Substitutions in a minibinder against a dual specificity protein phosphatase

A binder at this site had to fit a surface made mostly of loops, where acidic side chains and exposed backbone lay beside aromatic rings and a methionine. Covering nonpolar groups is generally favorable, but polar groups that lose their water in the process need new partners. The target was a dual specificity protein phosphatase from a therian mammal, possibly a single domain of it, and the binder was a helical protein of 70 residues.

Target sequence: MAGPYGLSVRDLNELLSEGGSYSFPSESCNEVIPRIYVGNATVAQDISRLKHLGITHVLNAAEGKSFMHVNTTAQFYEGTNITYLGIKANDTEEFNLSIFFEKAAEFIDKALTRKDAKVLVHCREGYSRSPTLVIAYLMLRQKMDVRTALSLVRQNREIGPNDGFLTQLCQLNEKLIKEGKL

Starting binder: MREEIRDVLAQLLYRAKQEFRRKGRELDIDRESILRNLGEVLEFFREYLGEYYDEELEEVFYEMLAEEFN

Structure prediction before any mutation:
Amino acid sequence: MAGPYGLSVRDLNELLSEGGSYSFPSESCNEVIPRIYVGNATVAQDISRLKHLGITHVLNAAEGKSFMHVNTTAQFYEGTNITYLGIKANDTEEFNLSIFFEKAAEFIDKALTRKDAKVLVHCREGYSRSPTLVIAYLMLRQKMDVRTALSLVRQNREIGPNDGFLTQLCQLNEKLIKEGKL
Amino acid sequence: MREEIRDVLAQLLYRAKQEFRRKGRELDIDRESILRNLGEVLEFFREYLGEYYDEELEEVFYEMLAEEFN
């Protein structure tokens, strides 16, 4: 049930349901840690709103043409001075999102070397794919364990990564501990 | 294309699982559990997809149940 370091998908789901139940997000985006926002397709496609918020970088965790994706690309942001990265991910328990953790973390980390940068990480609903990438960033670059990172993001936005993504975060947590990085 | 529809439905089943959890219930992603809850699952698909929900999508879903969720 729990891995060798005492954290399981069940433990993470308990954190996600704190307060009695899971909730869908009520807002199109939230600043979940300073200068990092998690949001949905609506805010990602609202250039005026992004400029008002001061968003300089957009990471689309659901790039693609299907109903469950957000069909933006670098071309959508041309002329806006917004830097774009697209990741083609499905929100299923079988999808290996972990192969993108370092790429997403590098994008976020590089963006934040500018003091005025703000990063939106989004998917279609800002509920599963995009929060998973932000949690992985916190683990990889801010040296947070999975419990701390997930709790921090959940405190600022209703989220619910699927159980496959939670498993992948637990696996990352074990890897980082074994490597002495946590 | 029918493959695109299969990909959408696979993702929607997980979203339905989250909706069930919100109501204090579990929906396992297997044929037996889905069939036991079929009416609620289809109603969730209709509400979520709106006009994107049609007879072809429903046919593909039944094919998935027969072929992939053993």

However plausible they seem, all structures and binding effects described here were computed, and none was measured. Each round compared one substitution with the baseline, meaning the best design up to that point. In the starting model, the binder's first helix supplied most of the contacts, with the rest coming from its second helix and the loop after it.

In round 1, the binder took on Arg21→Asp, and its predicted engagement with the target was severely impaired. Arg21, in the first helix, had rested against target Tyr22 and formed a salt bridge with target Asp163. The variant could not be placed on the target with confidence. Loss of the bridge was a likely cause, perhaps compounded by bringing one negative charge toward another. The starting design remained the baseline.

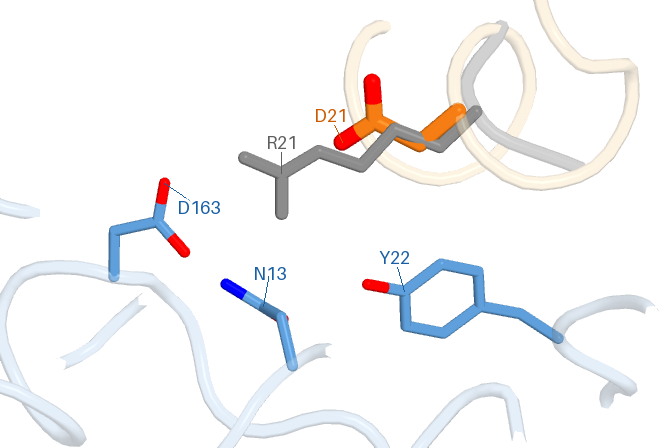
Arg21→Asp laid onto the earlier design's pose, with the old side chain in gray, the new one in orange, and target Asn13, Tyr22 and Asp163 in blue. In every panel, a dashed line is a polar contact in that particular model; a bond that most other predictions lack is treated as absent in the text.

By the model's reckoning, the Gln11→His variant of round 2 was a weaker binder than the baseline. From the first helix, Gln11 had fitted among target Met68, Asn90, Asp91 and Thr92, hydrogen bonding to the backbone of Asp91. No reliable arrangement emerged with histidine, whose rigid ring may have been unable to reproduce the reach and bonding geometry of a flexible amide. Glutamine stayed.

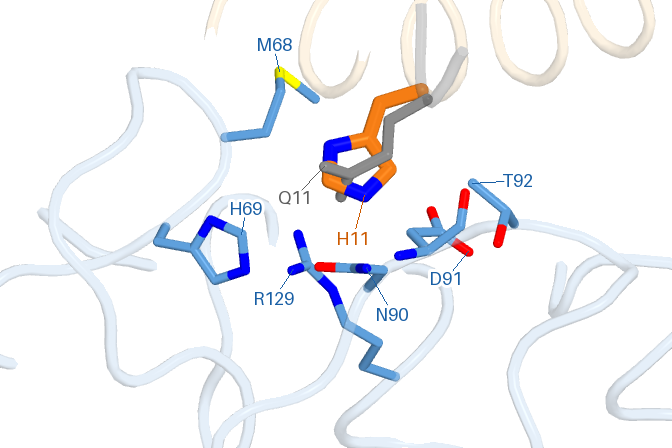
Gln11→His, with target Met68, Asn90, Asp91 and Thr92 among the residues drawn.

Predicted binding under Ala10→Val, in round 3, was improved. Both side chains only grazed target Thr92 from the first helix, so the local contacts did not explain the gain. Elsewhere, binder Arg15 came against target Tyr127 and binder Gln18 gained a hydrogen bond to the backbone of target Pro161, while binder Arg21 left target Tyr22. The helix may have settled a little differently. Val10 was carried forward in the new baseline.

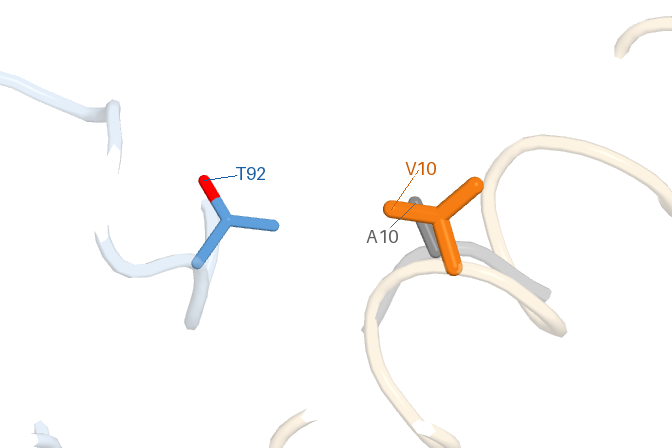
Ala10→Val beside target Thr92.

Round 4 gave reason to expect that Tyr48→Gln made binding much weaker. Tyr48, in the second helix, had lain against target Phe67, Met68 and Glu125 and hydrogen bonded to that glutamate. Glutamine merely brushed Phe67 and Glu125. Other contacts shifted too, including the loss of a salt bridge between binder Lys17 and target Glu93. Tyrosine probably suited this mixed patch by offering both a broad ring and a polar tip, and it was retained.

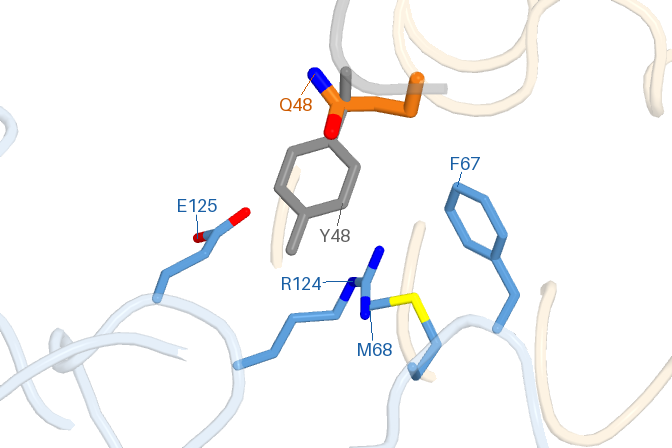
Tyr48→Gln with target Phe67, Met68, Arg124 and Glu125.

Round 5 introduced Arg21→Val, and the binder was predicted to bind far less readily. In this baseline, the arginine's contact was its salt bridge to target Asp163. A short, uncharged valine could not supply that pairing, and the model found no convincing placement for the variant. This suggested that removing the arginine was costly even without charge repulsion. The baseline was unchanged.

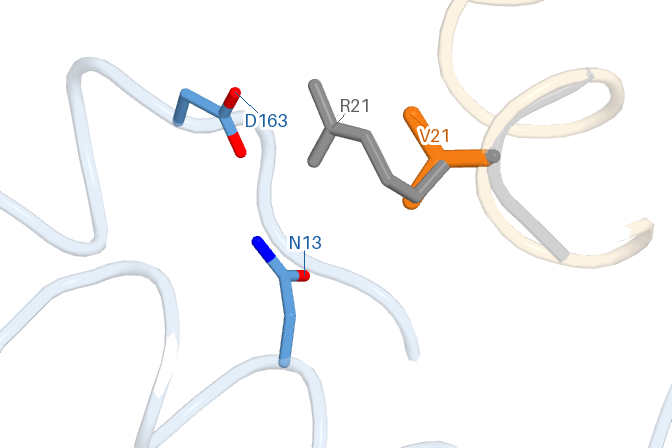
Arg21→Val laid onto the earlier design's pose, near target Asn13 and Asp163.

When the binder took on Arg21→Ser in round 6, its modelled engagement was greatly impaired. The bound arrangement was again uncertain. Serine can form hydrogen bonds but has neither the length nor the charge with which arginine met target Asp163, so polarity alone appeared insufficient. Arg21 was kept.

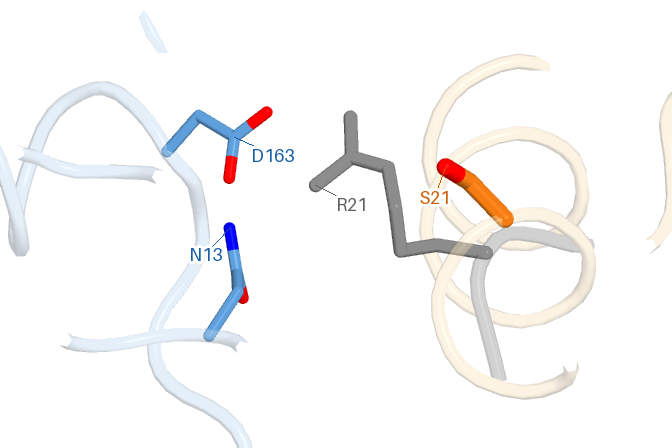
Arg21→Ser with target Asn13 and Asp163.

In round 7, the model rated the Tyr52→Val variant a weaker binder than the baseline. This position, in the loop after the binder's second helix, contacted target Phe67 with either side chain, leaving no lost partner to account for the result. An aromatic ring may simply have covered the phenylalanine better than a small branched group did. The substitution was dropped.

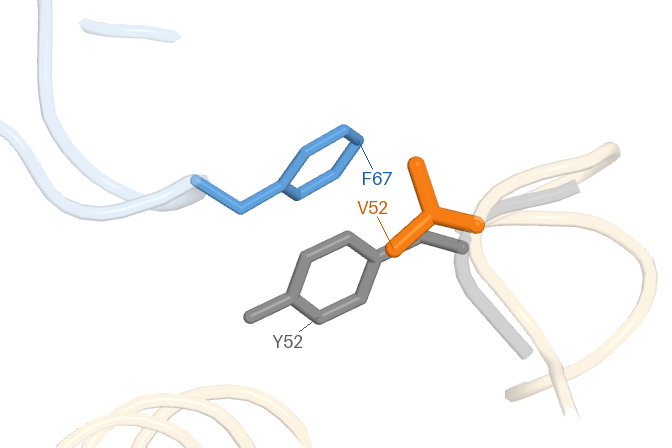
Tyr52→Val beside target Phe67.

Under Tyr48→Lys, in round 8, computed binding was impaired. Lysine formed a salt bridge with target Glu125 but gave up the tyrosine's packing against target Phe67 and Met68, while binder Arg21 regained contact with target Tyr22. The penalty was smaller than with glutamine, which suggested that pairing with the acid was useful but could not replace the ring. Tyr48 remained.

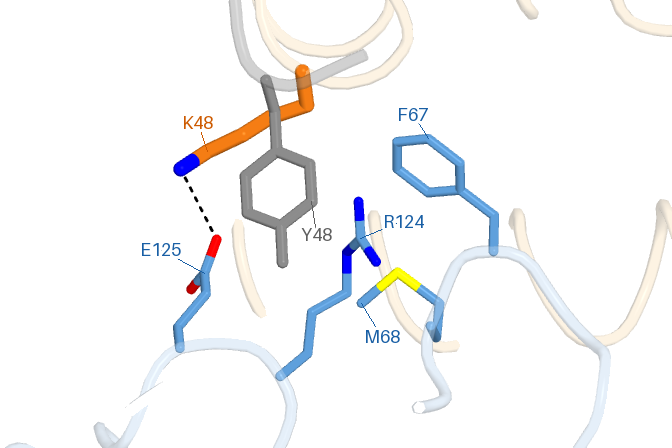
Tyr48→Lys with target Phe67, Met68, Arg124 and Glu125.

There was reason to expect that Arg22→Pro, in round 9, made binding weaker. Binder Arg22, in the first helix, had leaned on target Tyr22 and hydrogen bonded both to its backbone and to target Tyr127. Proline touched target Ser21 instead, and binder Gln18 lost its hydrogen bond to the backbone of target Gly160. Because proline lacks the backbone hydrogen that helices rely on, local distortion may have added to the cost. It was not adopted.

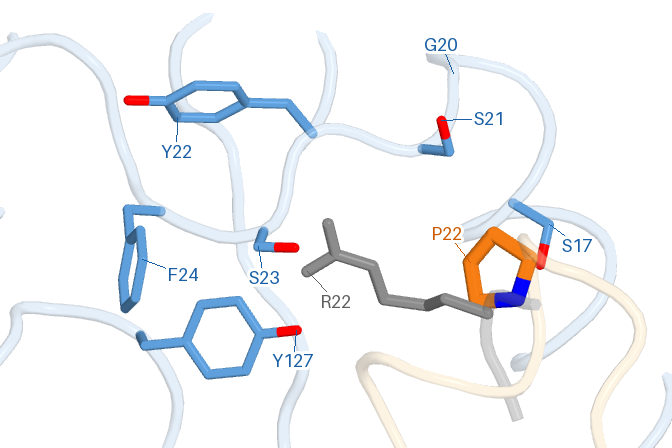
Arg22→Pro, with target residues including Ser21, Tyr22, Phe24 and Tyr127.

Given Tyr14→Asp in round 10, the binder was expected to bind much less readily. Tyr14 had extended from the first helix across target Thr92, Glu93 and Glu94, with a hydrogen bond to Glu94. The variant yielded no dependable complex. Aspartate removed a large packing surface and would have faced two glutamates with a like charge, and either effect could have contributed. The baseline stood.

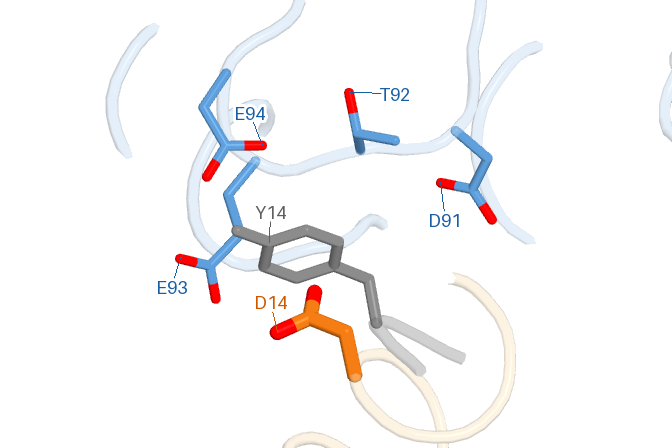
Tyr14→Asp with target Asp91, Thr92, Glu93 and Glu94.

Once the binder took on Leu49→Met in round 11, its predicted engagement was enhanced. Both residues reached target Phe67 from the second helix. Binder Arg21 regained target Tyr22, whereas binder Val8 lost target Phe67 and Met68 and binder Arg15 lost target Tyr127. These exchanges offered no clear explanation, although flexible, polarizable methionine often fits well against aromatic rings. Met49 joined Val10 in the baseline.

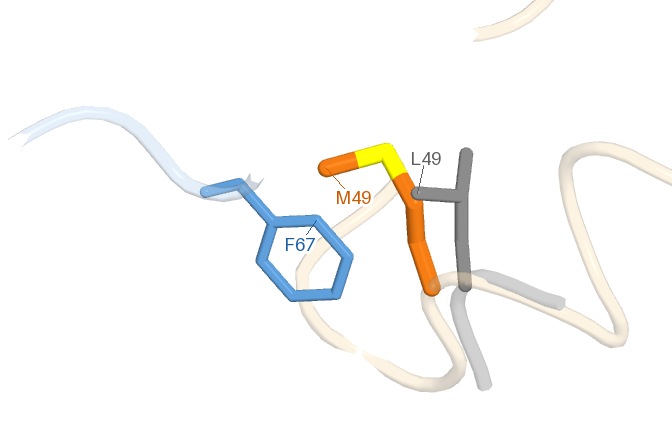
Leu49→Met beside target Phe67.

As the model judged it, the Asp7→Ser variant of round 12 bound more weakly than the baseline. Asp7, early in the first helix, had no persistent contact with the target, and serine only skimmed target Asn90. The contacts left this outcome unexplained, though an effect on the binder's own helix or charge balance was possible. Aspartate was retained.

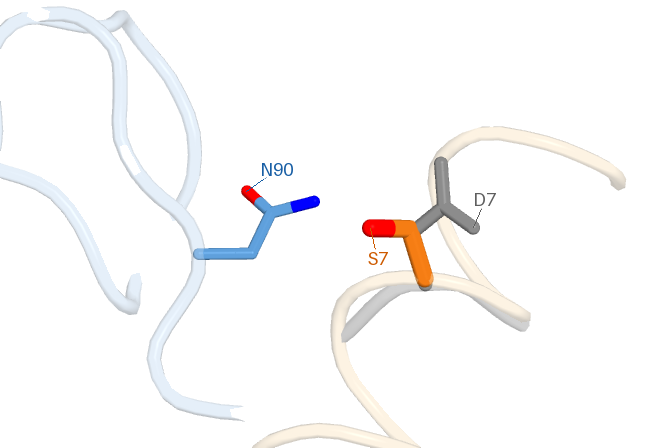
Asp7→Ser near target Asn90.

Modelled binding under Arg22→Val, in round 13, was improved. In the current baseline, binder Arg22 made only glancing contact with target Ser21, Tyr22 and Phe24, whereas valine nestled against target Tyr22, Ser23 and Phe24. Binder Gln18 and Glu19 also gained contact with Phe24, although binder Arg15 lost its salt bridge to target Glu125. A compact nonpolar group seemed to suit this aromatic loop, provided it left the helical backbone intact, as proline may not have. Val22 entered the baseline.

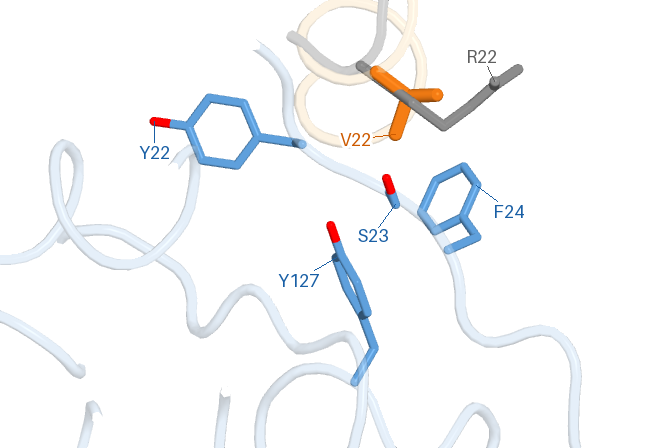
Arg22→Val with target Tyr22, Ser23, Phe24 and Tyr127.

Round 14 gave grounds to expect that Gln18→Asn weakened binding. Asparagine kept this first-helix position against target Phe24 and Tyr127 but lacked glutamine's hydrogen bond to target Asp91, plausibly because it was one methylene shorter. Binder Arg15 recovered its bridge to target Glu125, but binder Arg21 lost its own to target Asp163. Binder Tyr14 also stopped packing against target Glu94, as did binder Glu19 against target Phe24. Gln18 stayed.

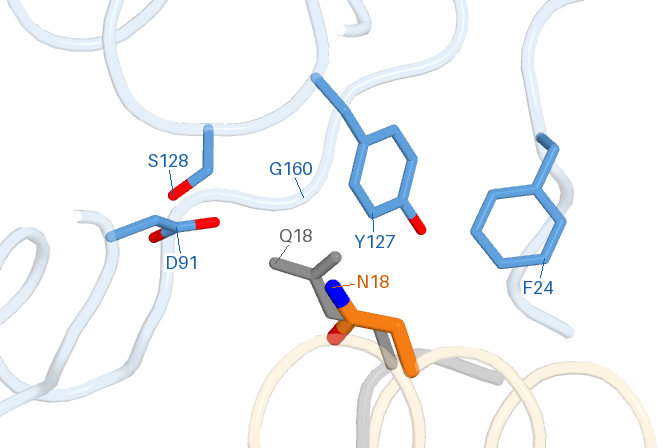
Gln18→Asn, with target residues including Phe24, Asp91 and Tyr127.

Round 15 introduced Arg21→Tyr, and the binder was computed to bind far less readily. Arginine had both contacted target Tyr22 and paired with target Asp163, and no trustworthy placement was found with tyrosine. A large ring apparently could not stand in for the positive charge, any more than aspartate, valine or serine had. The baseline was kept.

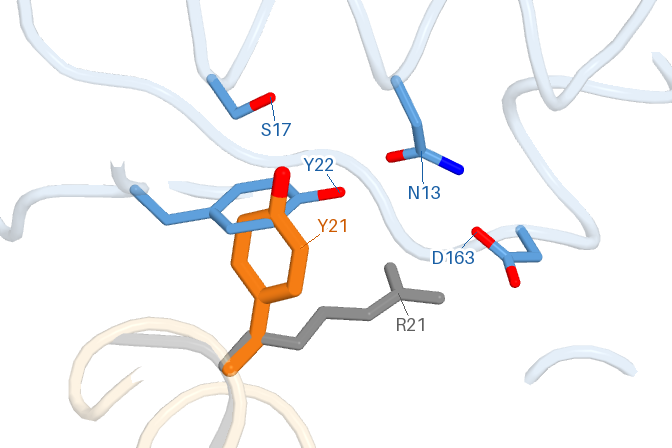
Arg21→Tyr laid onto the earlier design's pose, with target Asn13, Ser17, Tyr22 and Asp163.

The best design of the series carried Ala10→Val/Arg22→Val/Leu49→Met. It ranked far above the starting binder in predicted binding, and its interface was modelled with confidence.

Final binder: MREEIRDVLVQLLYRAKQEFRVKGRELDIDRESILRNLGEVLEFFREYMGEYYDEELEEVFYEMLAEEFN

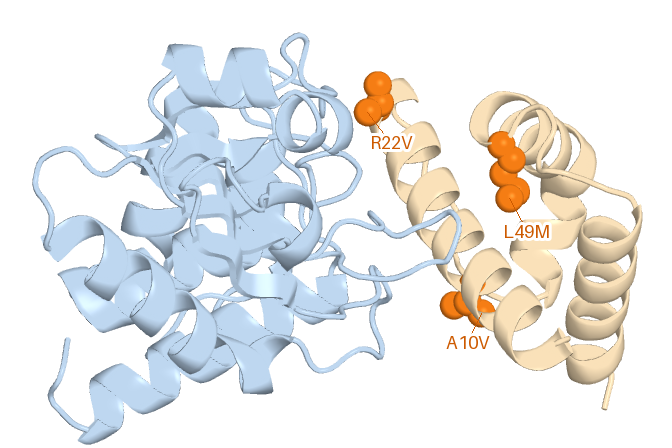
The whole final complex, with the target in pale blue, the binder in pale orange, and the side chains that differ from the start as orange spheres.

Taken together, the predictions favored a first helix with long side chains matched to the target's polar groups. Binder position 21 called for arginine opposite target Asp163, and every replacement tried there carried a large penalty. Binder Tyr14 covered the acidic stretch from target Thr92 to Glu94, while glutamines at binder positions 11 and 18 hydrogen bonded to target Asp91. On either side of these, valine was preferred at binder position 10, beside target Thr92, and at position 22, against target Tyr22 through Phe24.

Around target Phe67 and Met68, the predictions favored generous nonpolar coverage from binder Tyr48, Met49 and Tyr52, with Tyr48 also hydrogen bonding to target Arg124 and Glu125 in the final model. They disfavored aspartate facing the target's acids at binder positions 14 and 21, loss of the rings at 48 and 52, histidine at 11, a shorter amide at 18, proline at 22 and, for reasons that remained unclear, serine at 7.